Researcher: The target is an ArnR1-like winged helix-turn-helix domain-containing protein: MMSNMGIRRERIEIIYIILNGCKEGSKKTKLMYSSGLNYQVFMRYISELENLGLIKFENGSYFLTEKGEKTLELITEYMKTRNRLMEMRRYLSELLKS

The starting antibody Fv, numbered sequentially along its heavy (HC) and light (LC) chains, is: VH: EVQLQESGPSLVKPSQTLSLTCSVTGDSITSPSGSWIRKFPGNKLEYMGYIMKSGRVSYHPSLKSRISITRDTSKNQYYLQLNSVTTEDTATYYCARGFYMYWGQGTSVTVSS VL: DIVLTQSPATLSVTPGDSVSLSCRASQSGGAFFHWYQQKSHESPRLLIKYQSIRSSGIPSRFSGSGSGTDFTLSINSVETEDFGMYFCQQSLHDPTTFGGGTKLEIK

Structure prediction before any mutation:
């Protein structure tokens, strides 16, 4: 039996998806659909991001604030670095297998 | 590789509107964001404002009543207008991109009668 | 507004010296601190982003550190091309603000 280690999305990855979805404005339903979250979990993230001052609801859409854009840029750098490290780990795993 | 170039008048009379253009090259984004910063005589830097990818703007509170930042995405340009200038607006004006900023060359603007 | 206080205002050194430049924030600001170099008749160049990450192409003799309200740019073995102005910047709290600068000059 082969177990495939399922990778749960990190909280930071979910925040990335939501903030990235807001960078040119997004309606609630489109944003929720792209996040893959159920309504209750989605609304908890939205409330958190609004309370942190990262997103703002205006004219039926969610937009990034200036702080939100800064945060998205940092999370994007984090995701790139994490992916690079995960790739290195995969190479080492293959190399050290015997 | 991003390159930015400021253009506009080098001399503006008091009470007039200062209008500057920032031209961006080497960047293929469709919703350009960017900022305007100025450097006064004496080397003091002041962040003036930022236009976001959505087109929304954020301005320094001290300038909010007389500043406007806009863009034309088809030309890869964004613009600064500063109304009702005084001699205290004499500075080198920079456009910049990103939060750890790629800066243009700067354009010197003197406000004098 | 967050006030960034840089010290010293001027630092006179001989090439080969190691130096530290200070930037102190009026309140704790988190990760959004950056350092810039500006040489005469040039535009600012990003040296260090997010307190401690060297920008692309920046020599390893430059390093950034700090936390809370106190941040330091270190130059290990100053070279002749390093003379000029150095500015810190915060962008966590609106509006974005800059320090007053430190001039690094030849002794």
């Amino acid at each position: 039996m082969m177990s495939n280690m399922g990778i749960r999305r990190e909280r930071i990855e979910i925040i990335y998806i939501i903030l990235n979805g807001c960078k040119e404005g997004s309606k609630k339903t489109k944003l929720m659909y792209s996040s893959g979250l159920n309504y209750q979990v989605f609304m908890r993230y939205i409330s958190e991001l609004e309370n942190l001052g990262l997103i703002k609801f205006e004219n039926g859409s969610y937009f990034l604030t200036e702080k939100g854009e800064k945060t998205l840029e940092l999370i994007t750098e984090y995701m790139k670095t994490r992916n690079r490290l995960m790739e290195m780990r995969r190479y080492l795993s293959e190399l050290l297998k015997s | 590789e991003v390159q930015l170039q400021e253009s506009g008048p080098s001399l503006v009379k008091p009470s007039q509107t200062l209008s500057l253009t920032c031209s961006v090259t080497g960047d293929s984004i469709t919703s350009p964001s960017g900022s305007w910063i100025r450097k006064f005589p004496g080397n003091k830097l002041e962040y003036m404002g930022y236009i976001m990818k959505s087109g929304r703007v954020s301005y320094h509170p001290s300038l909010k009543s007389r500043i406007s930042i806009t863009r034309d995405t088809s030309k890869n340009q964004y613009y600064l207008q500063l109304n009702s200038v005084t001699t205290e607006d004499t500075a080198t004006y920079y456009c910049a991109r990103g939060f750890y900023m790629y800066w243009g060359q700067g354009t010197s603007v003197t406000v004098s009668s | 507004d967050i006030v960034l206080t840089q010290s010293p205002a001027t630092l006179s050194v001989t090439p080969g010296d190691s130096v530290s430049l200070s930037c102190r924030a009026s309140q704790s600001g988190g990760a959004f601190f950056h350092w810039y170099q500006q040489k005469s008749h040039e535009s600012p160049r990003l040296l260090i982003k997010y307190q401690s990450i060297r920008s692309s192409g920046i020599p390893s003799r430059f390093s950034g550190s700090g936390s809370g309200t106190d941040f330091t740019l270190s130059i290990n073995s100053v070279e002749t091309e390093d003379f000029g102005m150095y500015f810190c910047q915060q962008s966590l709290h609106d509006p974005t603000t800059f320090g007053g600068g430190t001039k690094l000059e030849i002794k």

Modeller: Every structure and binding effect here is computed rather than measured.

Researcher: The first trial combines HC F99Y with LC F32T, Y50W and D94E. HC Phe99 rests on target Glu69, Lys70 and Glu73. LC Phe32 touches target Lys70 and Leu74, LC Tyr50 touches that leucine, and LC Asp94 salt-bridges that lysine. Will the binder engage more strongly?

Modeller: No, less strongly, by prediction. No reliable pose emerges, so contacts cannot explain the decline. The start remains the parent sequence.

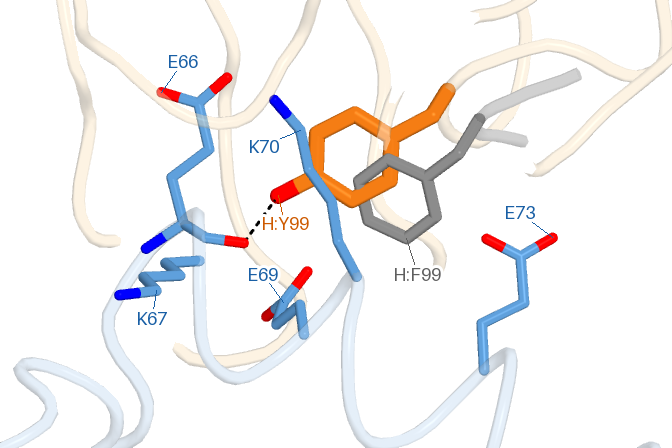
HC F99Y is shown with the old side chain gray, the new one orange, and target residues including Glu69, Lys70 and Glu73 blue. Throughout, dashed lines are the polar contacts of just the one model drawn; the text follows the consensus of the predictions, so the two can differ.

Researcher: HC Tyr50 hydrogen-bonds to target Glu69. Does HC Y50F, with HC F99H and LC Y50S, strengthen the hold?

Modeller: No, predicted binding stays roughly where it was, and the parent sequence stands. HC Phe50 lies against target Glu66, HC His99 keeps target Glu69 and Lys70, and LC Ser50 only grazes target Leu74. LC Asp94 loses its salt bridge while LC Ser91 gains a hydrogen bond to target Lys70, so gains may offset losses.

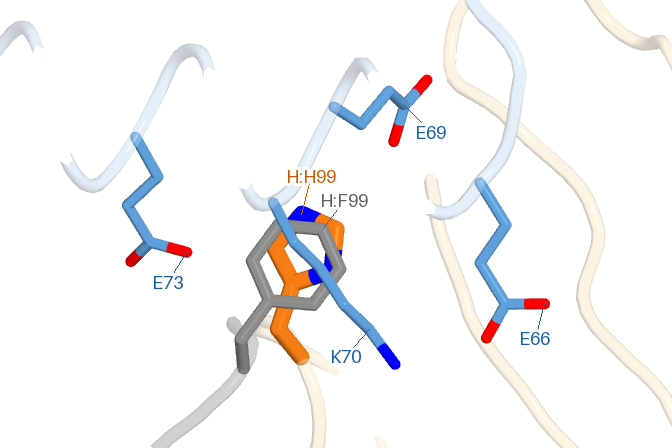
HC F99H appears beside target Glu69, Lys70 and Glu73.

Researcher: HC Ser54 touches target Glu24 and Phe63 and bonds backbone to backbone with target Lys23. In what direction, if any, would HC S54A move binding?

Modeller: Modelled binding stays put, so serine remains. Alanine touches the same Glu24 and Phe63, suggesting the hydroxyl adds little.

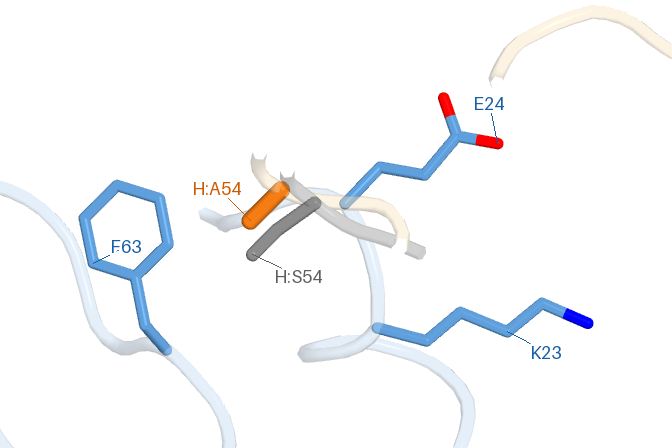
HC S54A appears with target Lys23, Glu24 and Phe63.

Researcher: HC Ser31 hydrogen-bonds to target Glu24, HC Tyr100 touches target Glu73 and bonds to Glu77, and LC Thr96 brushes target Lys70. What would you anticipate from HC S31D and Y100K with LC F32Y and T96V?

Modeller: A predicted decline, so none is kept. LC Tyr32 bonds to target Thr71 and LC Val96 remains marginal, but HC Asp31 has no lasting contact and HC Lys100 sits near target Lys70. Placing like charges near target Glu24 and Lys70 may be the cost.

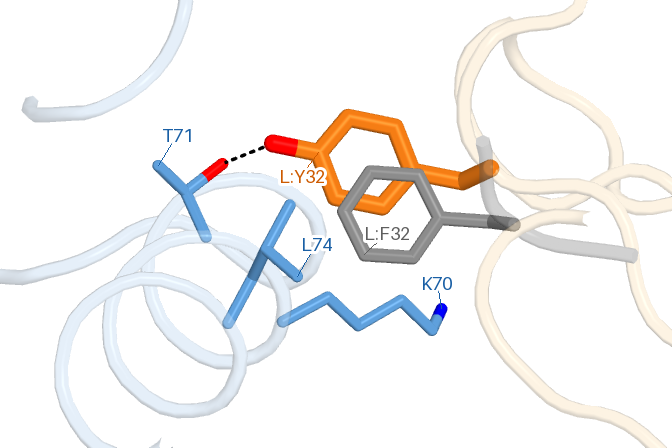
LC F32Y appears with target Lys70, Thr71 and Leu74.

Researcher: HC Met52, in CDR-H2, covers target Thr65, Glu66 and Glu69, while LC Leu92 hardly reaches target Lys70. What happens with HC M52F and F99L plus LC F32W and L92N?

Modeller: Predicted binding improves, making this the parent sequence. The pose shifts: HC Phe52 covers the same residues, HC Leu99 meets target Lys70 and Leu74, and LC Trp32 spans target Lys67, Lys70 and Thr71. The LC Asn92 backbone bonds to target Lys67, while hydrogen bonds to the target's Lys23–Glu24 loop disappear. Broad rings may fit the helix better, though no single change can take credit.

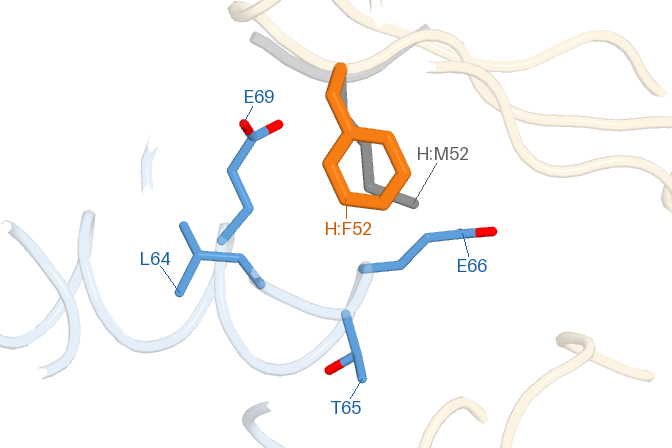
HC M52F appears with target Thr65, Glu66 and Glu69.

Researcher: LC Thr96, in CDR-L3, now just grazes target Glu66. Does the LC T96S variant hold on more tightly?

Modeller: Seemingly yes, in the prediction, and it carries forward. The serine has no steady contact, but HC Tyr50, Ser54 and Ser58 gain contacts with target Glu69, Glu24 and Glu66, respectively. Removing a methyl group may let the interface settle.

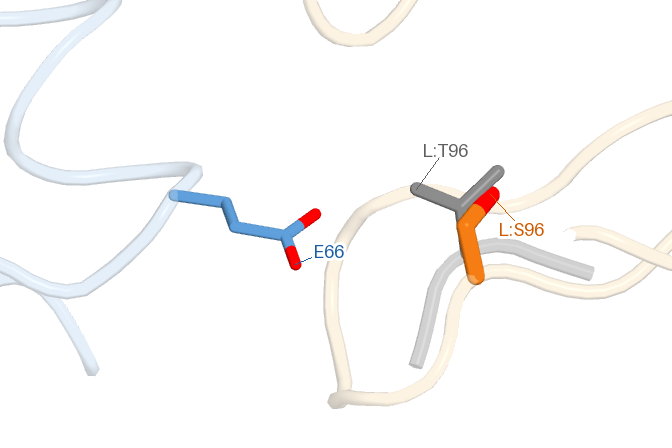
LC T96S appears with target Glu66.

Researcher: HC Ser33 brushes target Glu69, where HC Tyr50 and Phe52 both rest. HC Arg56 lies on target Phe63, near Lys56, and bonds to the target's Leu64 backbone. Will HC S33L, Y50D, F52Y and R56K give stronger engagement?

Modeller: No, predicted engagement is far weaker, and they are dropped. There is no dependable pose, but aspartate replacing a ring beside target Glu66 and Glu69 plausibly trades packing for repulsion.

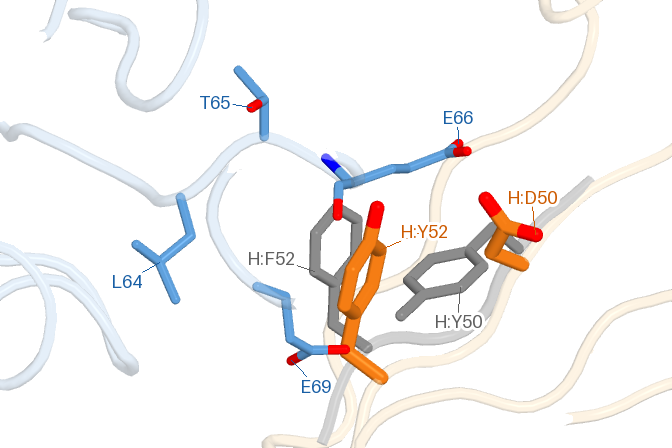
HC F52Y and Y50D are overlaid on the parent pose beside target Thr65, Glu66 and Glu69.

Researcher: HC Ser31 now skims target Glu73, and LC Ser91 skims target Lys67. Do HC S31G and R56M with LC S91I strengthen the hold?

Modeller: No, computed binding gets much weaker, so the parent sequence stays. The pose is uncertain. Methionine cannot replace arginine's side-chain hydrogen bonding, but the other changes could also be responsible.

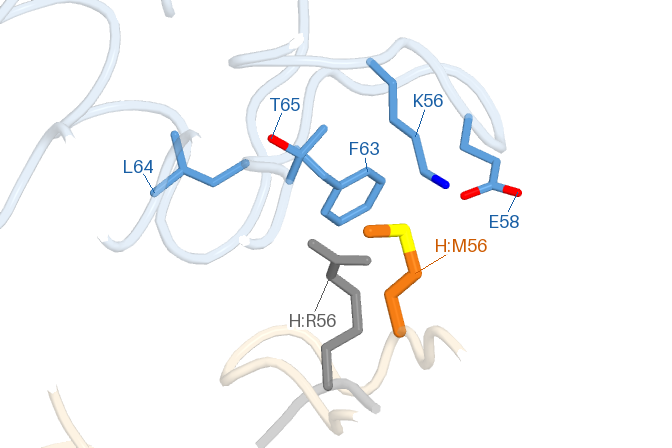
HC R56M appears with target Lys56, Phe63 and Leu64.

Researcher: LC Asn92 hydrogen-bonds to target Lys67. Which way would LC N92D, with HC S31N and Y50D, move binding?

Modeller: Sharply downward, by prediction, and nothing carries forward. No trustworthy pose results, though aspartate facing the target's glutamates at HC position 50 is again a suspect.

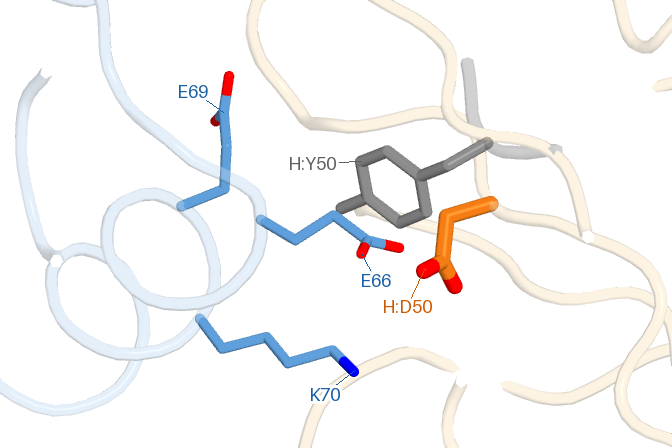
HC Y50D appears with target Glu66, Glu69 and Lys70.

Researcher: HC Ser58 hydrogen-bonds to target Glu66, LC Tyr50 grazes target Lys70 and Leu74, and LC Gln51 has no regular contact. What do you expect from HC S58N with LC Y50H and Q51V?

Modeller: A predicted improvement, and all join the parent sequence. HC Asn58 keeps the bond, and LC Asp94 now touches target Glu66 and bonds to its backbone. Neither new LC residue makes steady contact, so the gain may reflect a better fit around that glutamate.

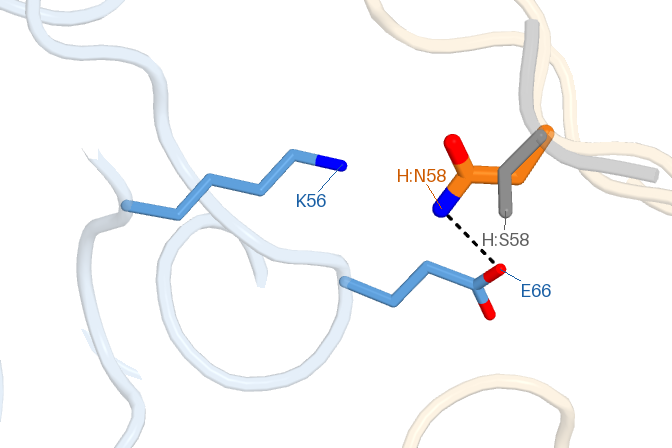
HC S58N appears with target Lys56 and Glu66.

Researcher: HC Pro32 and LC Gly29 lack stable contacts, while HC Ser33 brushes target Glu69 and Glu73. What happens if we go with HC P32K and S33G plus LC G29I?

Modeller: Modelled binding improves, giving a new parent sequence. HC Lys32, in CDR-H1, salt-bridges target Glu73. HC Gly33 hardly touches the target, and LC Ile29 has no lasting contact. The charge pairing is a likely contributor, although it is not tested alone.

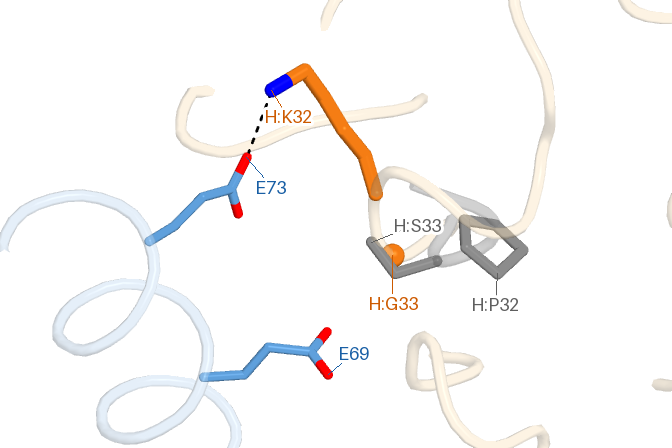
HC S33G and P32K appear with target Glu69 and Glu73.

Researcher: HC Tyr50 now rests on target Glu66, Glu69 and Lys70. LC Ser91 skims target Lys67 and Lys70, and LC Asn92 bonds to the former. Does the variant with HC Y50V, LC S91L and LC N92Y hold more tightly?

Modeller: Seemingly not; its predicted grip loosens greatly, and it is set aside. Without a reliable pose, lost ring packing and crowding in CDR-L3 are only possibilities.

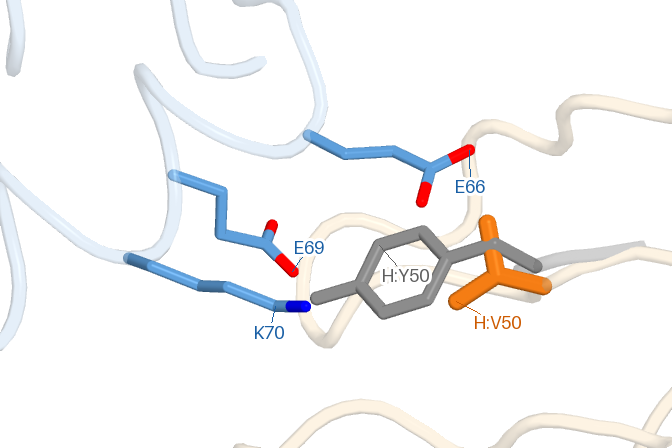
HC Y50V is overlaid on the parent pose beside target Glu66, Glu69 and Lys70.

Researcher: HC Phe52 covers target Leu64, Thr65, Glu66 and Glu69. Will HC F52R engage the target more strongly?

Modeller: No, far less strongly in the prediction, so phenylalanine stays. No clear pose emerges. Despite the nearby acids, this spot apparently prefers nonpolar packing to a positive charge.

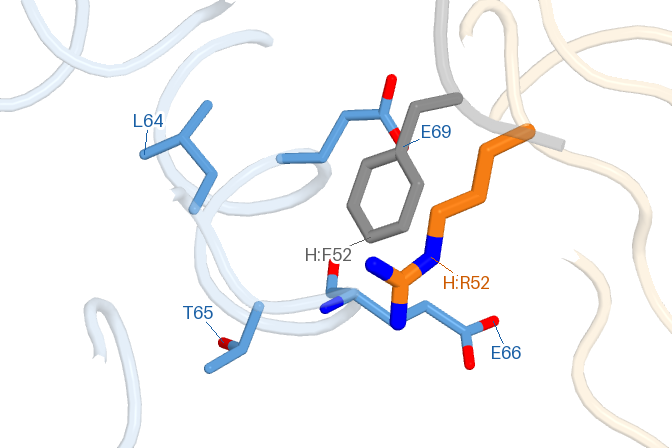
HC F52R appears with target Leu64, Thr65, Glu66 and Glu69.

Researcher: HC Ser54 grazes target Lys23 and Glu24, HC Leu99 contacts target Lys70, Glu73 and Leu74, and LC Asp94 meets target Glu66. Do HC F52M, S54V and L99M with LC D94E strengthen binding?

Modeller: No, computed binding gets weaker, and the parent sequence stands. HC Val54 touches target Glu24 and LC Glu94 keeps the aspartate's contacts. However, HC Met52 loses target Thr65, and HC Met99 trades target Glu73 and Leu74 for Glu66 and Lys67. The flexible methionines may fit less snugly.

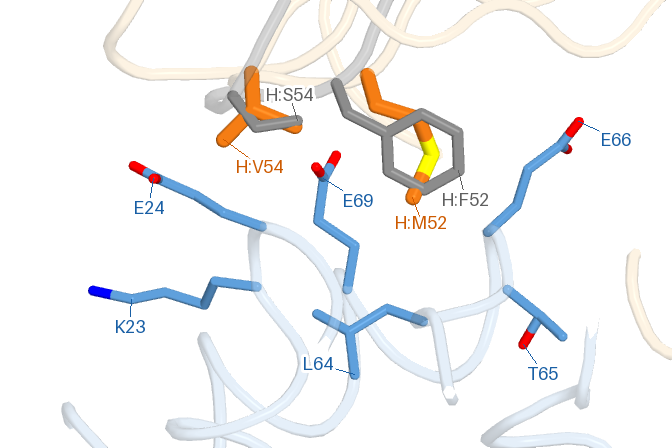
HC F52M and S54V appear with target Glu24, Thr65, Glu66 and Glu69.

Researcher: HC Tyr50 still lies along the target helix, bonded to its Glu69. In what direction would HC Y50T move binding?

Modeller: Steeply downward, by prediction, so tyrosine stays. The pose is unresolved, but this change isolates the position. Phenylalanine is tolerated in an earlier combination, whereas every variant without a ring here fares far worse, suggesting the ring matters more than the hydroxyl.

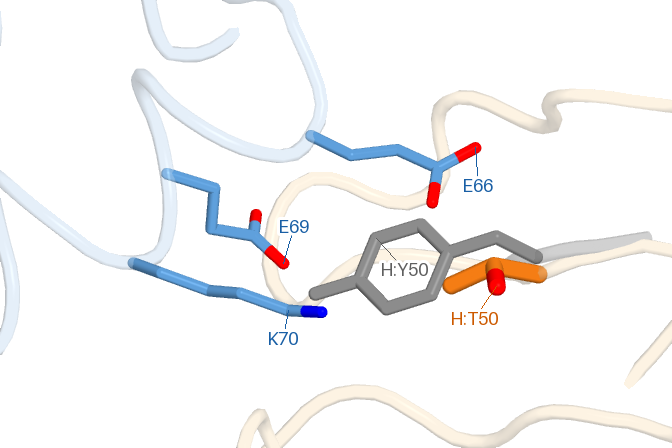
HC Y50T is overlaid on the parent pose beside target Glu66, Glu69 and Lys70.

Researcher: Which design comes out best?

Modeller: The one carrying HC P32K, S33G, M52F, S58N and F99L with LC G29I, F32W, Y50H, Q51V, L92N and T96S. Its interface is confidently modelled, and its predicted binding is far better than the start's: VH: EVQLQESGPSLVKPSQTLSLTCSVTGDSITSKGGSWIRKFPGNKLEYMGYIFKSGRVNYHPSLKSRISITRDTSKNQYYLQLNSVTTEDTATYYCARGLYMYWGQGTSVTVSS VL: DIVLTQSPATLSVTPGDSVSLSCRASQSIGAWFHWYQQKSHESPRLLIKHVSIRSSGIPSRFSGSGSGTDFTLSINSVETEDFGMYFCQQSNHDPSTFGGGTKLEIK

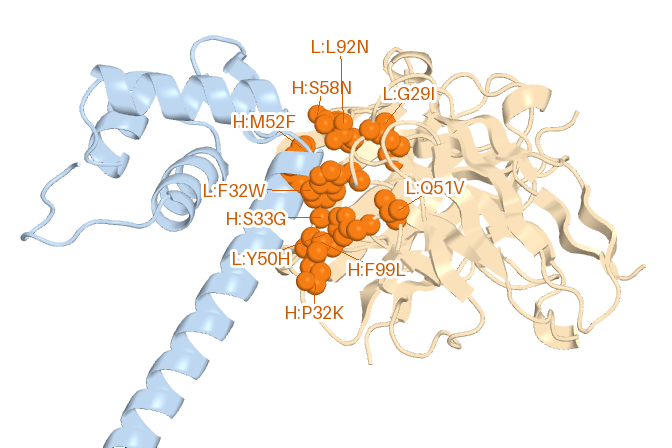
The final complex shows the target pale blue, the binder pale orange, and side chains differing from the start as orange spheres.

Researcher: What does this target want from a binder?

Modeller: The predictions favor broad packing along its Glu66–Leu74 helix, where even charged side chains offer nonpolar stems. The best evidence is for an aromatic ring at HC 50 and phenylalanine at HC 52. HC Leu99 and LC Trp32 cover target Lys70, though their support comes from combined changes.

Polar partners surround that core: HC Tyr47, HC Asn58 and LC Asp94 at target Glu66, HC Lys32 at target Glu73, LC Asn92 at target Lys67, and HC Arg56 at the target's Leu64 backbone. A small serine at LC 96 appears to help indirectly. The predictions argue against small or acidic residues at HC 50, arginine at HC 52 and, more tentatively, new charges facing like charges on the target.